Interviewer: The target is a BFN domain-containing protein from Candidatus Marsarchaeota.

Target sequence: MGVLGVYKVNSGNSSDDVVFLVDESNQFVLPIFIGPNEAMSIQLALEGIKTERPITHDLIVNLLDELHVELEKVTIDGIIKNTYIATLYLRDLKADRLIKVDARPSDSIAIALRTGTQIYANSSLKEQMIPKSSLKLPEKDQGEKDDDDIINSPYGV

Starting minibinder: SEESEEERRERRRRALRFLMNFIRMYKAAGDEEDKEFYRRRIRAMLALMKDVDEEEIEELLRQ

In silico complex, binder last:
Amino acid sequence: MGVLGVYKVNSGNSSDDVVFLVDESNQFVLPIFIGPNEAMSIQLALEGIKTERPITHDLIVNLLDELHVELEKVTIDGIIKNTYIATLYLRDLKADRLIKVDARPSDSIAIALRTGTQIYANSSLKEQMIPKSSLKLPEKDQGEKDDDDIINSPYGV
Amino acid sequence: SEESEEERRERRRRALRFLMNFIRMYKAAGDEEDKEFYRRRIRAMLALMKDVDEEEIEELLRQ
Repeated sequence: MGVLGVYKVNSGNSSDDVVFLVDESNQFVLPIFIGPNEAMSIQLALEGIKTERPITHDLIVNLLDELHVELEKVTIDGIIKNTYIATLYLRDLKADRLIKVDARPSDSIAIALRTGTQIYANSSLKEQMIPKSSLKLPEKDQGEKDDDDIINSPYGV
Repeated sequence: SEESEEERRERRRRALRFLMNFIRMYKAAGDEEDKEFYRRRIRAMLALMKDVDEEEIEELLRQ
């Protein structure tokens, strides 16, 4: 799975943030609702923007580095009671030990993007995916006058 | 290559099936907080999707 992008949807006095994960064929997306802070964090990582002050996910990555722990992979495992679940697979390099940590998909994605770590989705989540062609996404790059629907980056940013 | 009209219809059917499954979860929700949670998310998906009649979905939510 790659990260297609993060999108904010306004509805009355409230808003929702959605991250779309895209499959390897670039044909299907998994929509995941996330909080606004996590959405900002994911967007910053997608754009390669470093803030003057490290945000929470930067701090987590720094802690992993100082402890000599490597993030090997992230899995999006399923949905339980309206809550998506994910697992961080961590390698303690000094002890050569695998550590599994339960996490929200939003935090897991934010950390994976910062570490260049692969994101996997359980095959059971295929029923939660929609065709990428069903999305009406705003143009994120320079505006073209043509009817192009080409995303200007491999990650849909 | 460009998508055929039949492929567009199939894409619309898939999108609608996804939303209908989601609406069923909304209707099965046991309390008002869960119903509002699902309703907001259905509306958010409608805002991000094409090929789906927003008013038709809103009518299904009112049932």

Designer: All structures and outcomes here come from a structural model, so they are plausible predictions that no measurement has verified.

Interviewer: What does A47K do to the binder?

Designer: The modelled interaction gets stronger. The alanine, in the binder's second helix, only grazes the target. Lysine lies against the target's V9, hydrogen-bonds to the N10 backbone and forms a salt bridge with D149, probably because it combines reach with a positive tip. This becomes the reference, the design the next step builds on.

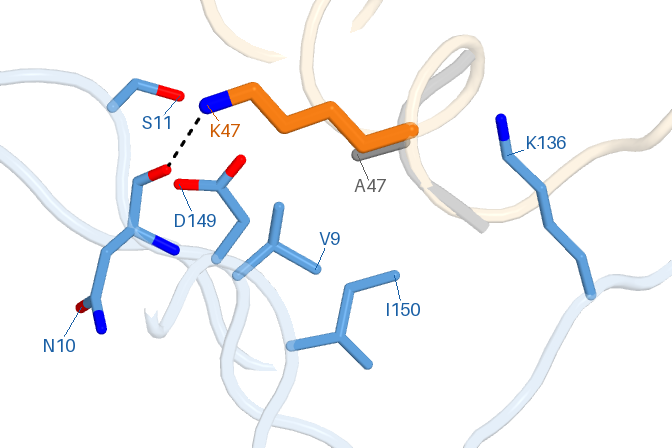
A47K near the target's V9, N10 and D149, with the old side chain gray, the new one orange and target residues blue. The close-ups each come from a single predicted structure, whose polar contacts are dashed; a bond that most other predictions lack is treated as absent in the text.

Interviewer: And K50P, in the loop after that helix?

Designer: It is computed to be unfavorable, and the model cannot place the binder reliably. K50 shares a backbone hydrogen bond with the target's S134 and rests against K136. Proline lacks an amide hydrogen and restricts the backbone, which may disrupt that pairing. K50 stays.

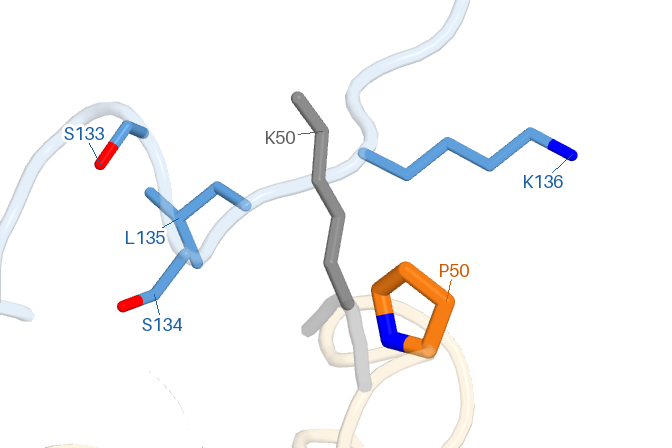
K50P beside the target's S133, S134, L135 and K136.

Interviewer: What about E2N+E3D+E54P?

Designer: Together they strengthen the modelled interaction, and all are carried forward. None of the new residues, near the binder's N-terminus and in its third helix, touches the target consistently, so the contacts don't explain the gain.

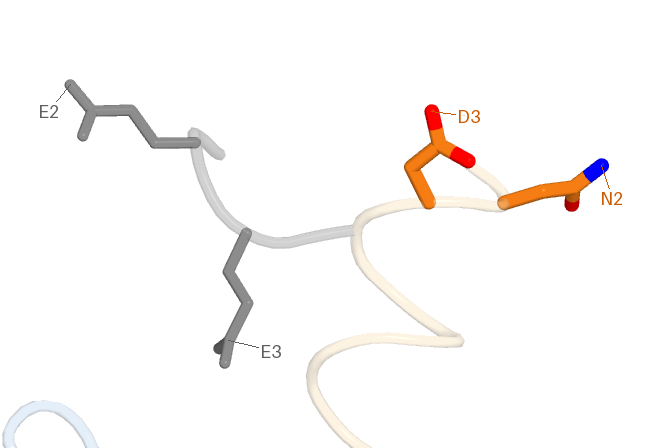
E2N and E3D, with the old binder laid onto the new pose and no target residue close enough to draw.

Interviewer: How does R14Y+F18Y fare in the first helix?

Designer: The modelled interaction gets stronger, making this the reference. The tyrosines keep their predecessors' target partners: F28 and P131 for Y14, and P31, Q128 and I130 for Y18. Aromatic rings plausibly suit this largely nonpolar surface. The binder's R17 also gains hydrogen bonds to the target backbone at K126 and E127. Neither substitution can be credited alone.

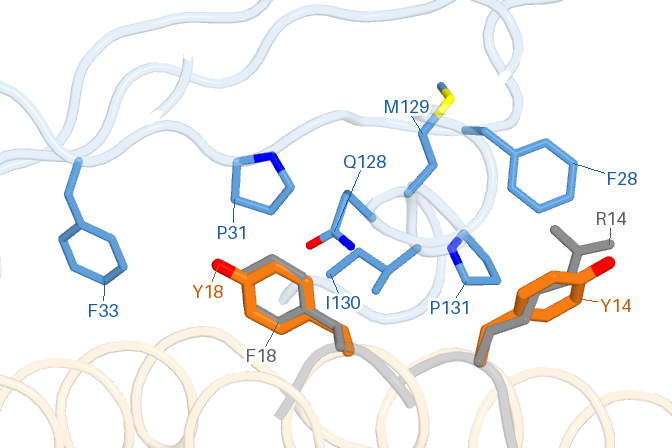
R14Y+F18Y near the target's F28, P31, Q128, I130 and P131.

Interviewer: What happens with R41H+L46M in the second helix?

Designer: The pair is computed to be unfavorable and is dropped. Histidine still meets the target's F33, as arginine does, while M46 gives up leucine's faint contact with K136. Elsewhere, despite some new contacts, the binder's N21 and D51 lose hydrogen bonds and its F22 leaves the target's F33, which may account for the decline.

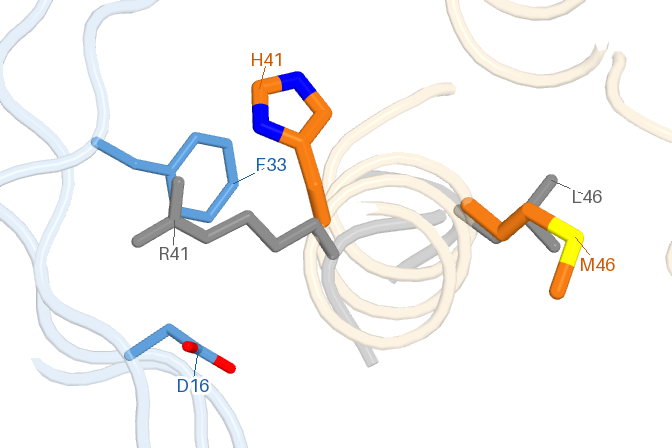
R41H+L46M, with the target's D16 and F33.

Interviewer: And Y38F+R41F?

Designer: The modelled interaction gets much weaker, with no dependable binding arrangement. In the reference, Y38 touches the target's N82 and R41 its F33. The phenylalanines strip polar groups from both positions, but without a trustworthy structure the cause is uncertain. Neither is kept.

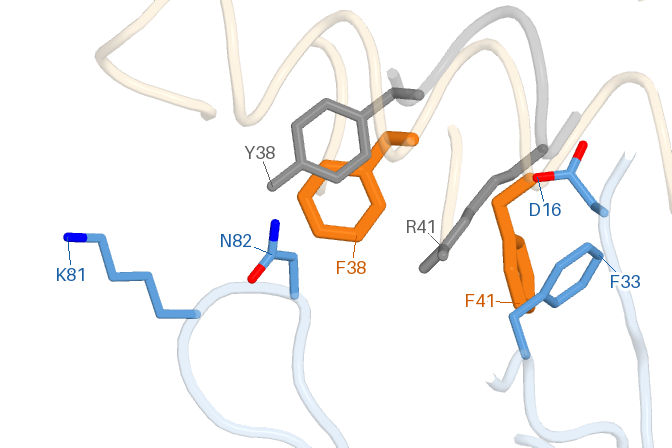
Y38F+R41F near the target's D16, F33, K81 and N82.

Interviewer: What comes of R17D+K47H?

Designer: The predicted interaction weakens, so the reference stands. Aspartate loses R17's hydrogen bonds to the target's K126 and E127, likely because it cannot donate to backbone carbonyls. Histidine still touches the target's V9 but loses the N10 hydrogen bond and the D149 salt bridge. Either loss could be responsible.

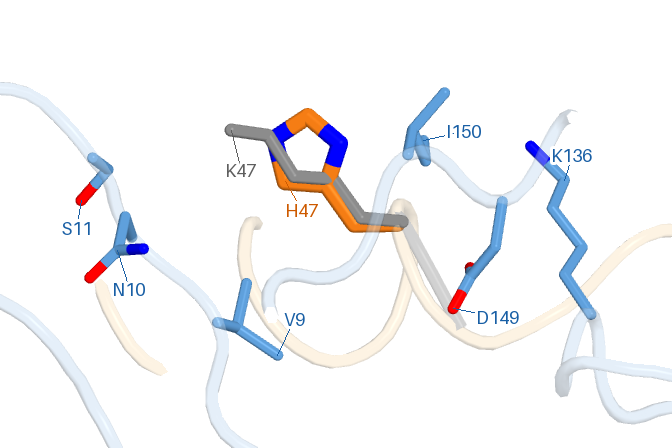
K47H near the target's V9, N10 and D149.

Interviewer: Does E55A change anything?

Designer: The modelled interaction is essentially unchanged. Neither residue at this third-helix position makes lasting contact with the target, and the reference keeps E55.

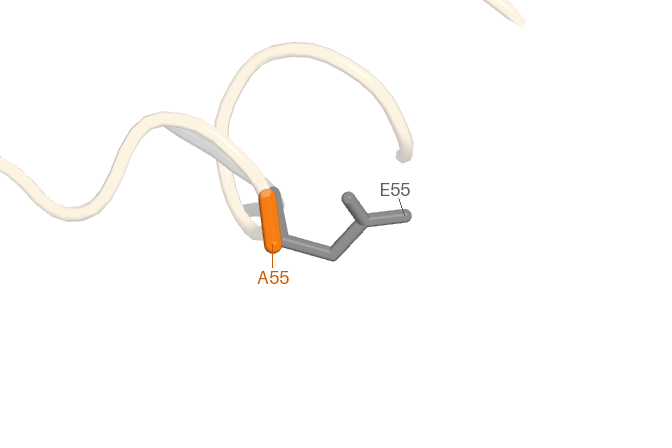
E55A, with no target residue near enough to show.

Interviewer: How about R41N+K50S?

Designer: That is computed to be unfavorable and is set aside. N41 still touches the target's F33. Serine preserves the backbone pairing with the target's S134 but loses lysine's hydrogen bond to S133 and its contact with K136. The binder's R17 and N21 also lose hydrogen bonds. Backbone pairing alone may be insufficient at position 50, though N41 could share the blame.

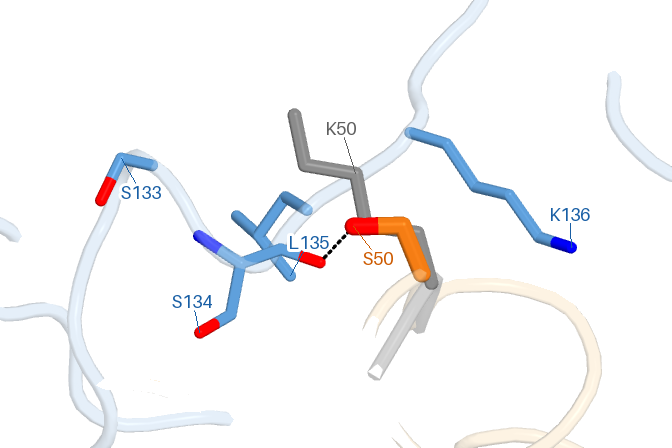
K50S alongside the target's S133, S134 and K136.

Interviewer: What does K47N do by itself?

Designer: It weakens the modelled interaction. Asparagine retains the hydrogen bond to the target's N10 backbone but loses V9 and the D149 salt bridge. This suggests that lysine's length and charge matter beyond that hydrogen bond. K47 remains.

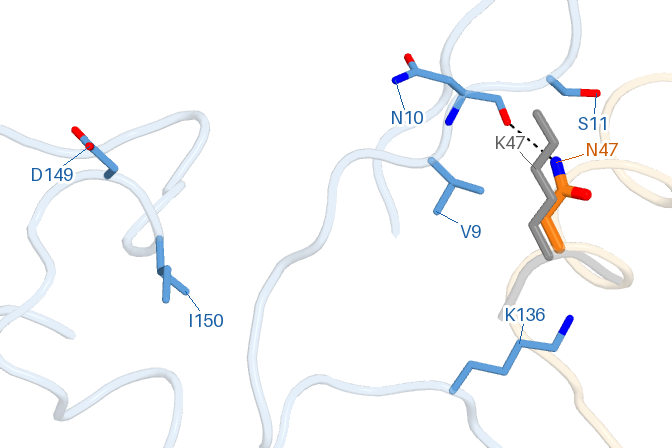
K47N with the target's V9, N10 and D149.

Interviewer: And M45R, in the same helix?

Designer: It is computed to be strongly unfavorable, and the model finds no convincing placement for the binder. Methionine nestles against the target's P31 and F33, a nonpolar patch where burying a charge is probably costly. M45 stays.

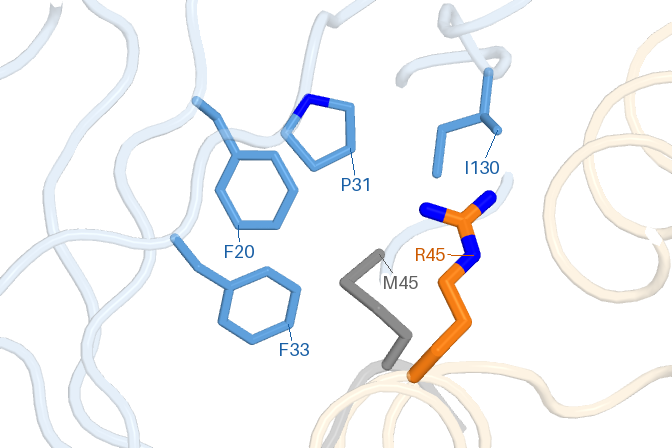
M45R laid onto the earlier design's pose, near the target's F20, P31, F33 and I130.

Interviewer: Where does Y14R+R41K+K47A lead?

Designer: To a much weaker modelled interaction, so none is retained. R14 still meets the target's F28 and P131, and K41 keeps F33 while adding a salt bridge to D16. However, A47 forfeits the bonds to the target's N10 and D149, and the binder's R17 loses its hydrogen bonds to K126 and E127. Those losses plausibly outweigh the new bridge.

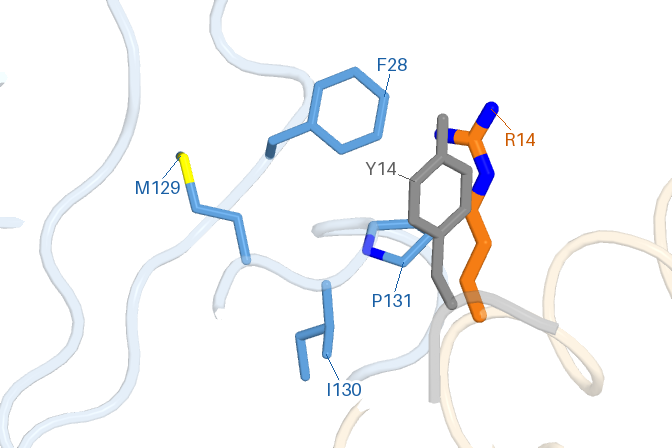
Y14R near the target's F28, I130 and P131.

Interviewer: What is the effect of A15E+R43Y+E59R?

Designer: The combination is computed to be favorable and becomes the reference. In the first helix, A15 only brushes the target's I130, whereas glutamate reaches S134 and hydrogen-bonds to it, while the binder's D51 loses its bond to that serine. Positions 43 and 59 make no persistent target contact before or after. E15 offers the most visible explanation, but this step doesn't isolate it.

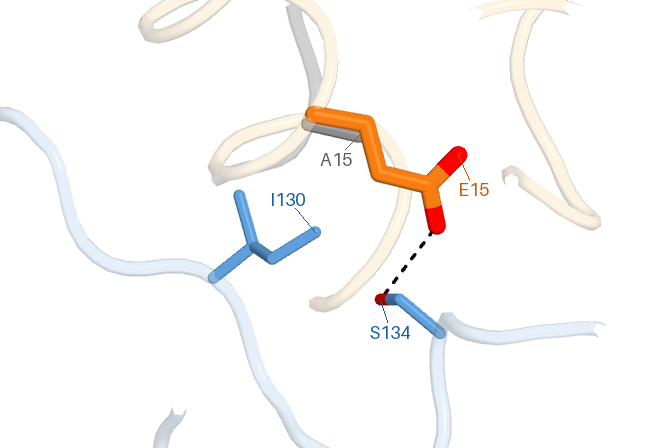
A15E beside the target's I130 and S134.

Interviewer: And N21Q+M25L+K50F?

Designer: The modelled interaction gets far weaker, and the set is dropped. In the first helix, Q21 gains hydrogen bonds to the target's E127 and Q128, while L25 keeps K81 but loses N82. F50 abandons lysine's hydrogen bonds to the target's S133 and S134 and scarcely reaches K136. The binder's K47 also loses its bond to N10. A loosened loop may be the main cost.

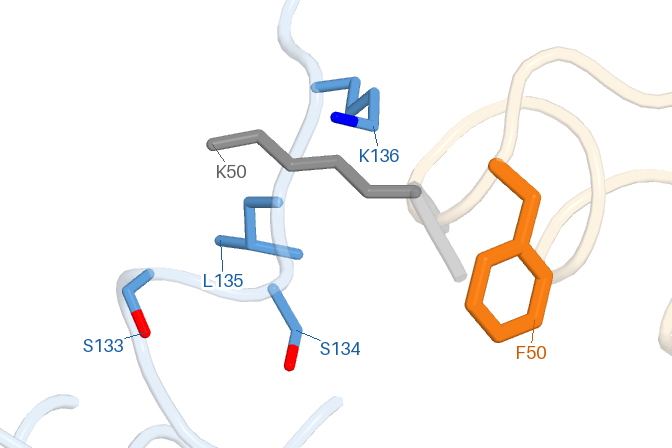
K50F near the target's S133, S134, L135 and K136.

Interviewer: What about E15M+N21Q+M25A?

Designer: It is computed to be unfavorable, leaving the reference as it is. M15 touches the target's I130 and S134 but loses glutamate's hydrogen bond, and the binder's M49 comes away from I130. Alanine gives up most of M25's contact with the target's K81 and N82. Q21's new hydrogen bond to Q128 apparently cannot compensate.

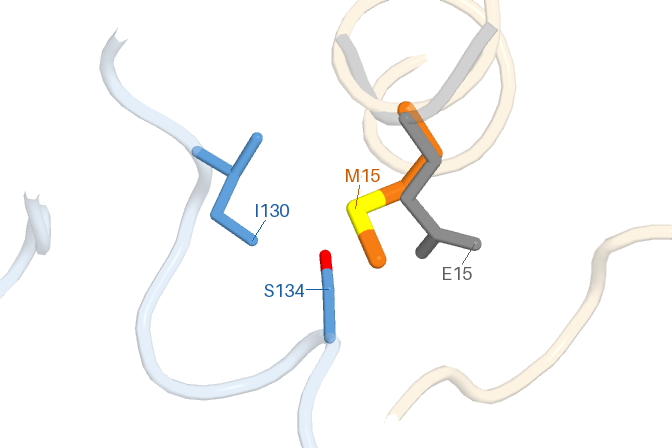
E15M next to the target's I130 and S134.

Interviewer: How does F22L turn out?

Designer: The modelled interaction gets stronger, and L22 joins the reference. At this first-helix position, phenylalanine touches the target's F33 and N82, and leucine only N82. Meanwhile the binder's R41 gains hydrogen bonds to N82, and its Y38 reaches K81. The smaller side chain may give these residues room to settle.

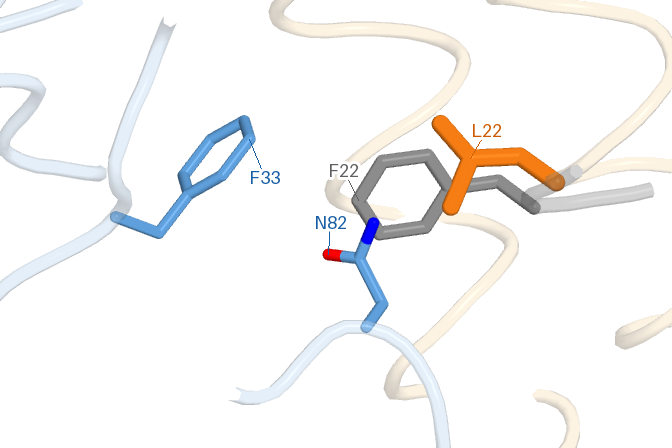
F22L with the target's F33 and N82.

Interviewer: What does L16K do?

Designer: The predicted interaction holds about level. Although position 16 is in the first helix, neither side chain steadily engages the target. L16 stays.

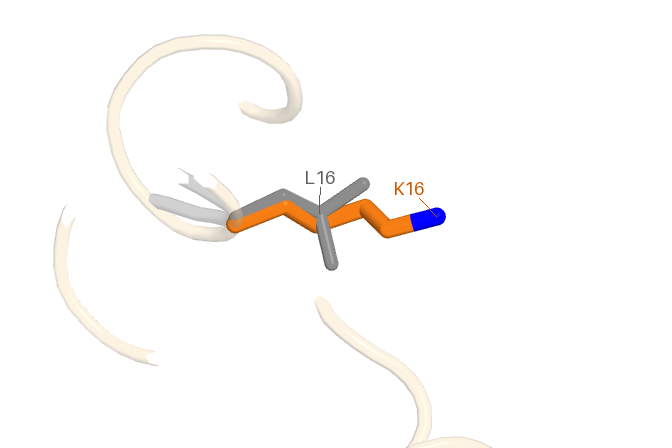
L16K, with no target residue within drawing range.

Interviewer: And V52I?

Designer: It is computed to be about neutral. Neither valine nor isoleucine at this loop position holds a contact with the target, and V52 is retained.

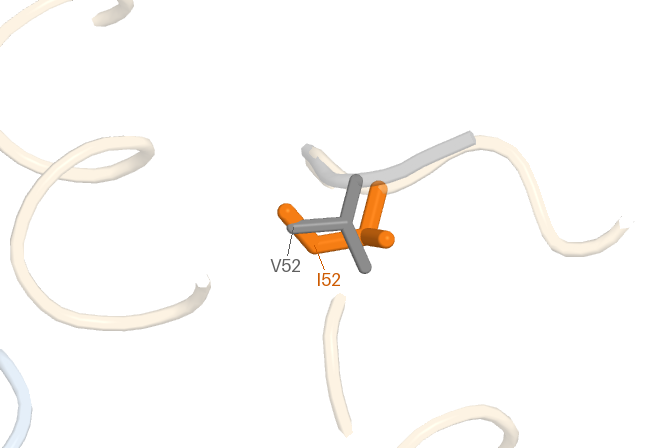
V52I, with no target residue close enough to appear.

Interviewer: Which design is best overall?

Designer: The reference reached with F22L, carrying E2N+E3D+R14Y+A15E+F18Y+F22L+R43Y+A47K+E54P+E59R. Its modelled interaction is far stronger than the starting design's, and the interface is predicted with confidence.

Final sequence: SNDSEEERRERRRYELRYLMNLIRMYKAAGDEEDKEFYRRRIYAMLKLMKDVDPEEIERLLRQ

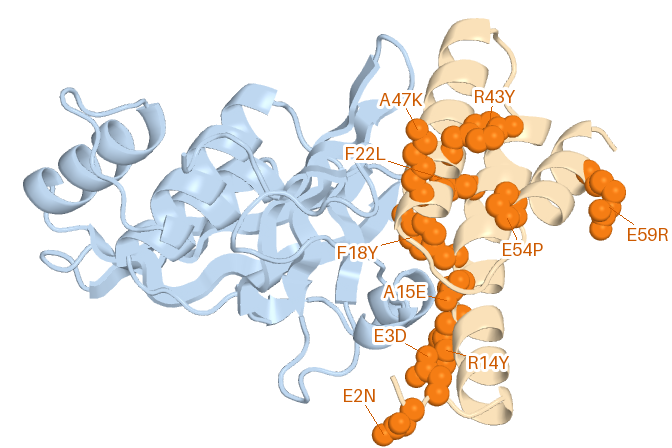
The final complex, with the target pale blue, the binder pale orange and side chains that differ from the start as orange spheres.

Interviewer: So what does this target want from a binder?

Designer: The predictions favor a nonpolar center with long polar side chains around it. The binder's A44, M45, L48 and M49 cover the target's V9, F20, P31, F33 and I130. Tyrosines at 14 and 18, favored as a pair, extend that cover to the target's F28, P131 and Q128. At 22, leucine is preferred to phenylalanine.

Around that center, lysine at 47 suits the target's V9, N10 and D149, and lysine at 50 follows the target from S133 to K136, with backbone pairing at S134. The best design also uses R17 for the target backbone around E127, E15 for S134, R40 for D16, R41 for F33 and N82, and M25 and Y38 beside K81, though no single substitution establishes their individual worth.

The predictions argue against arginine at 45, proline at 50, and shorter, uncharged residues at 47. Every combination replacing R41 or K50 also fares worse, while single substitutions at 16, 52 and 55, which have no steady target contact, make little computed difference.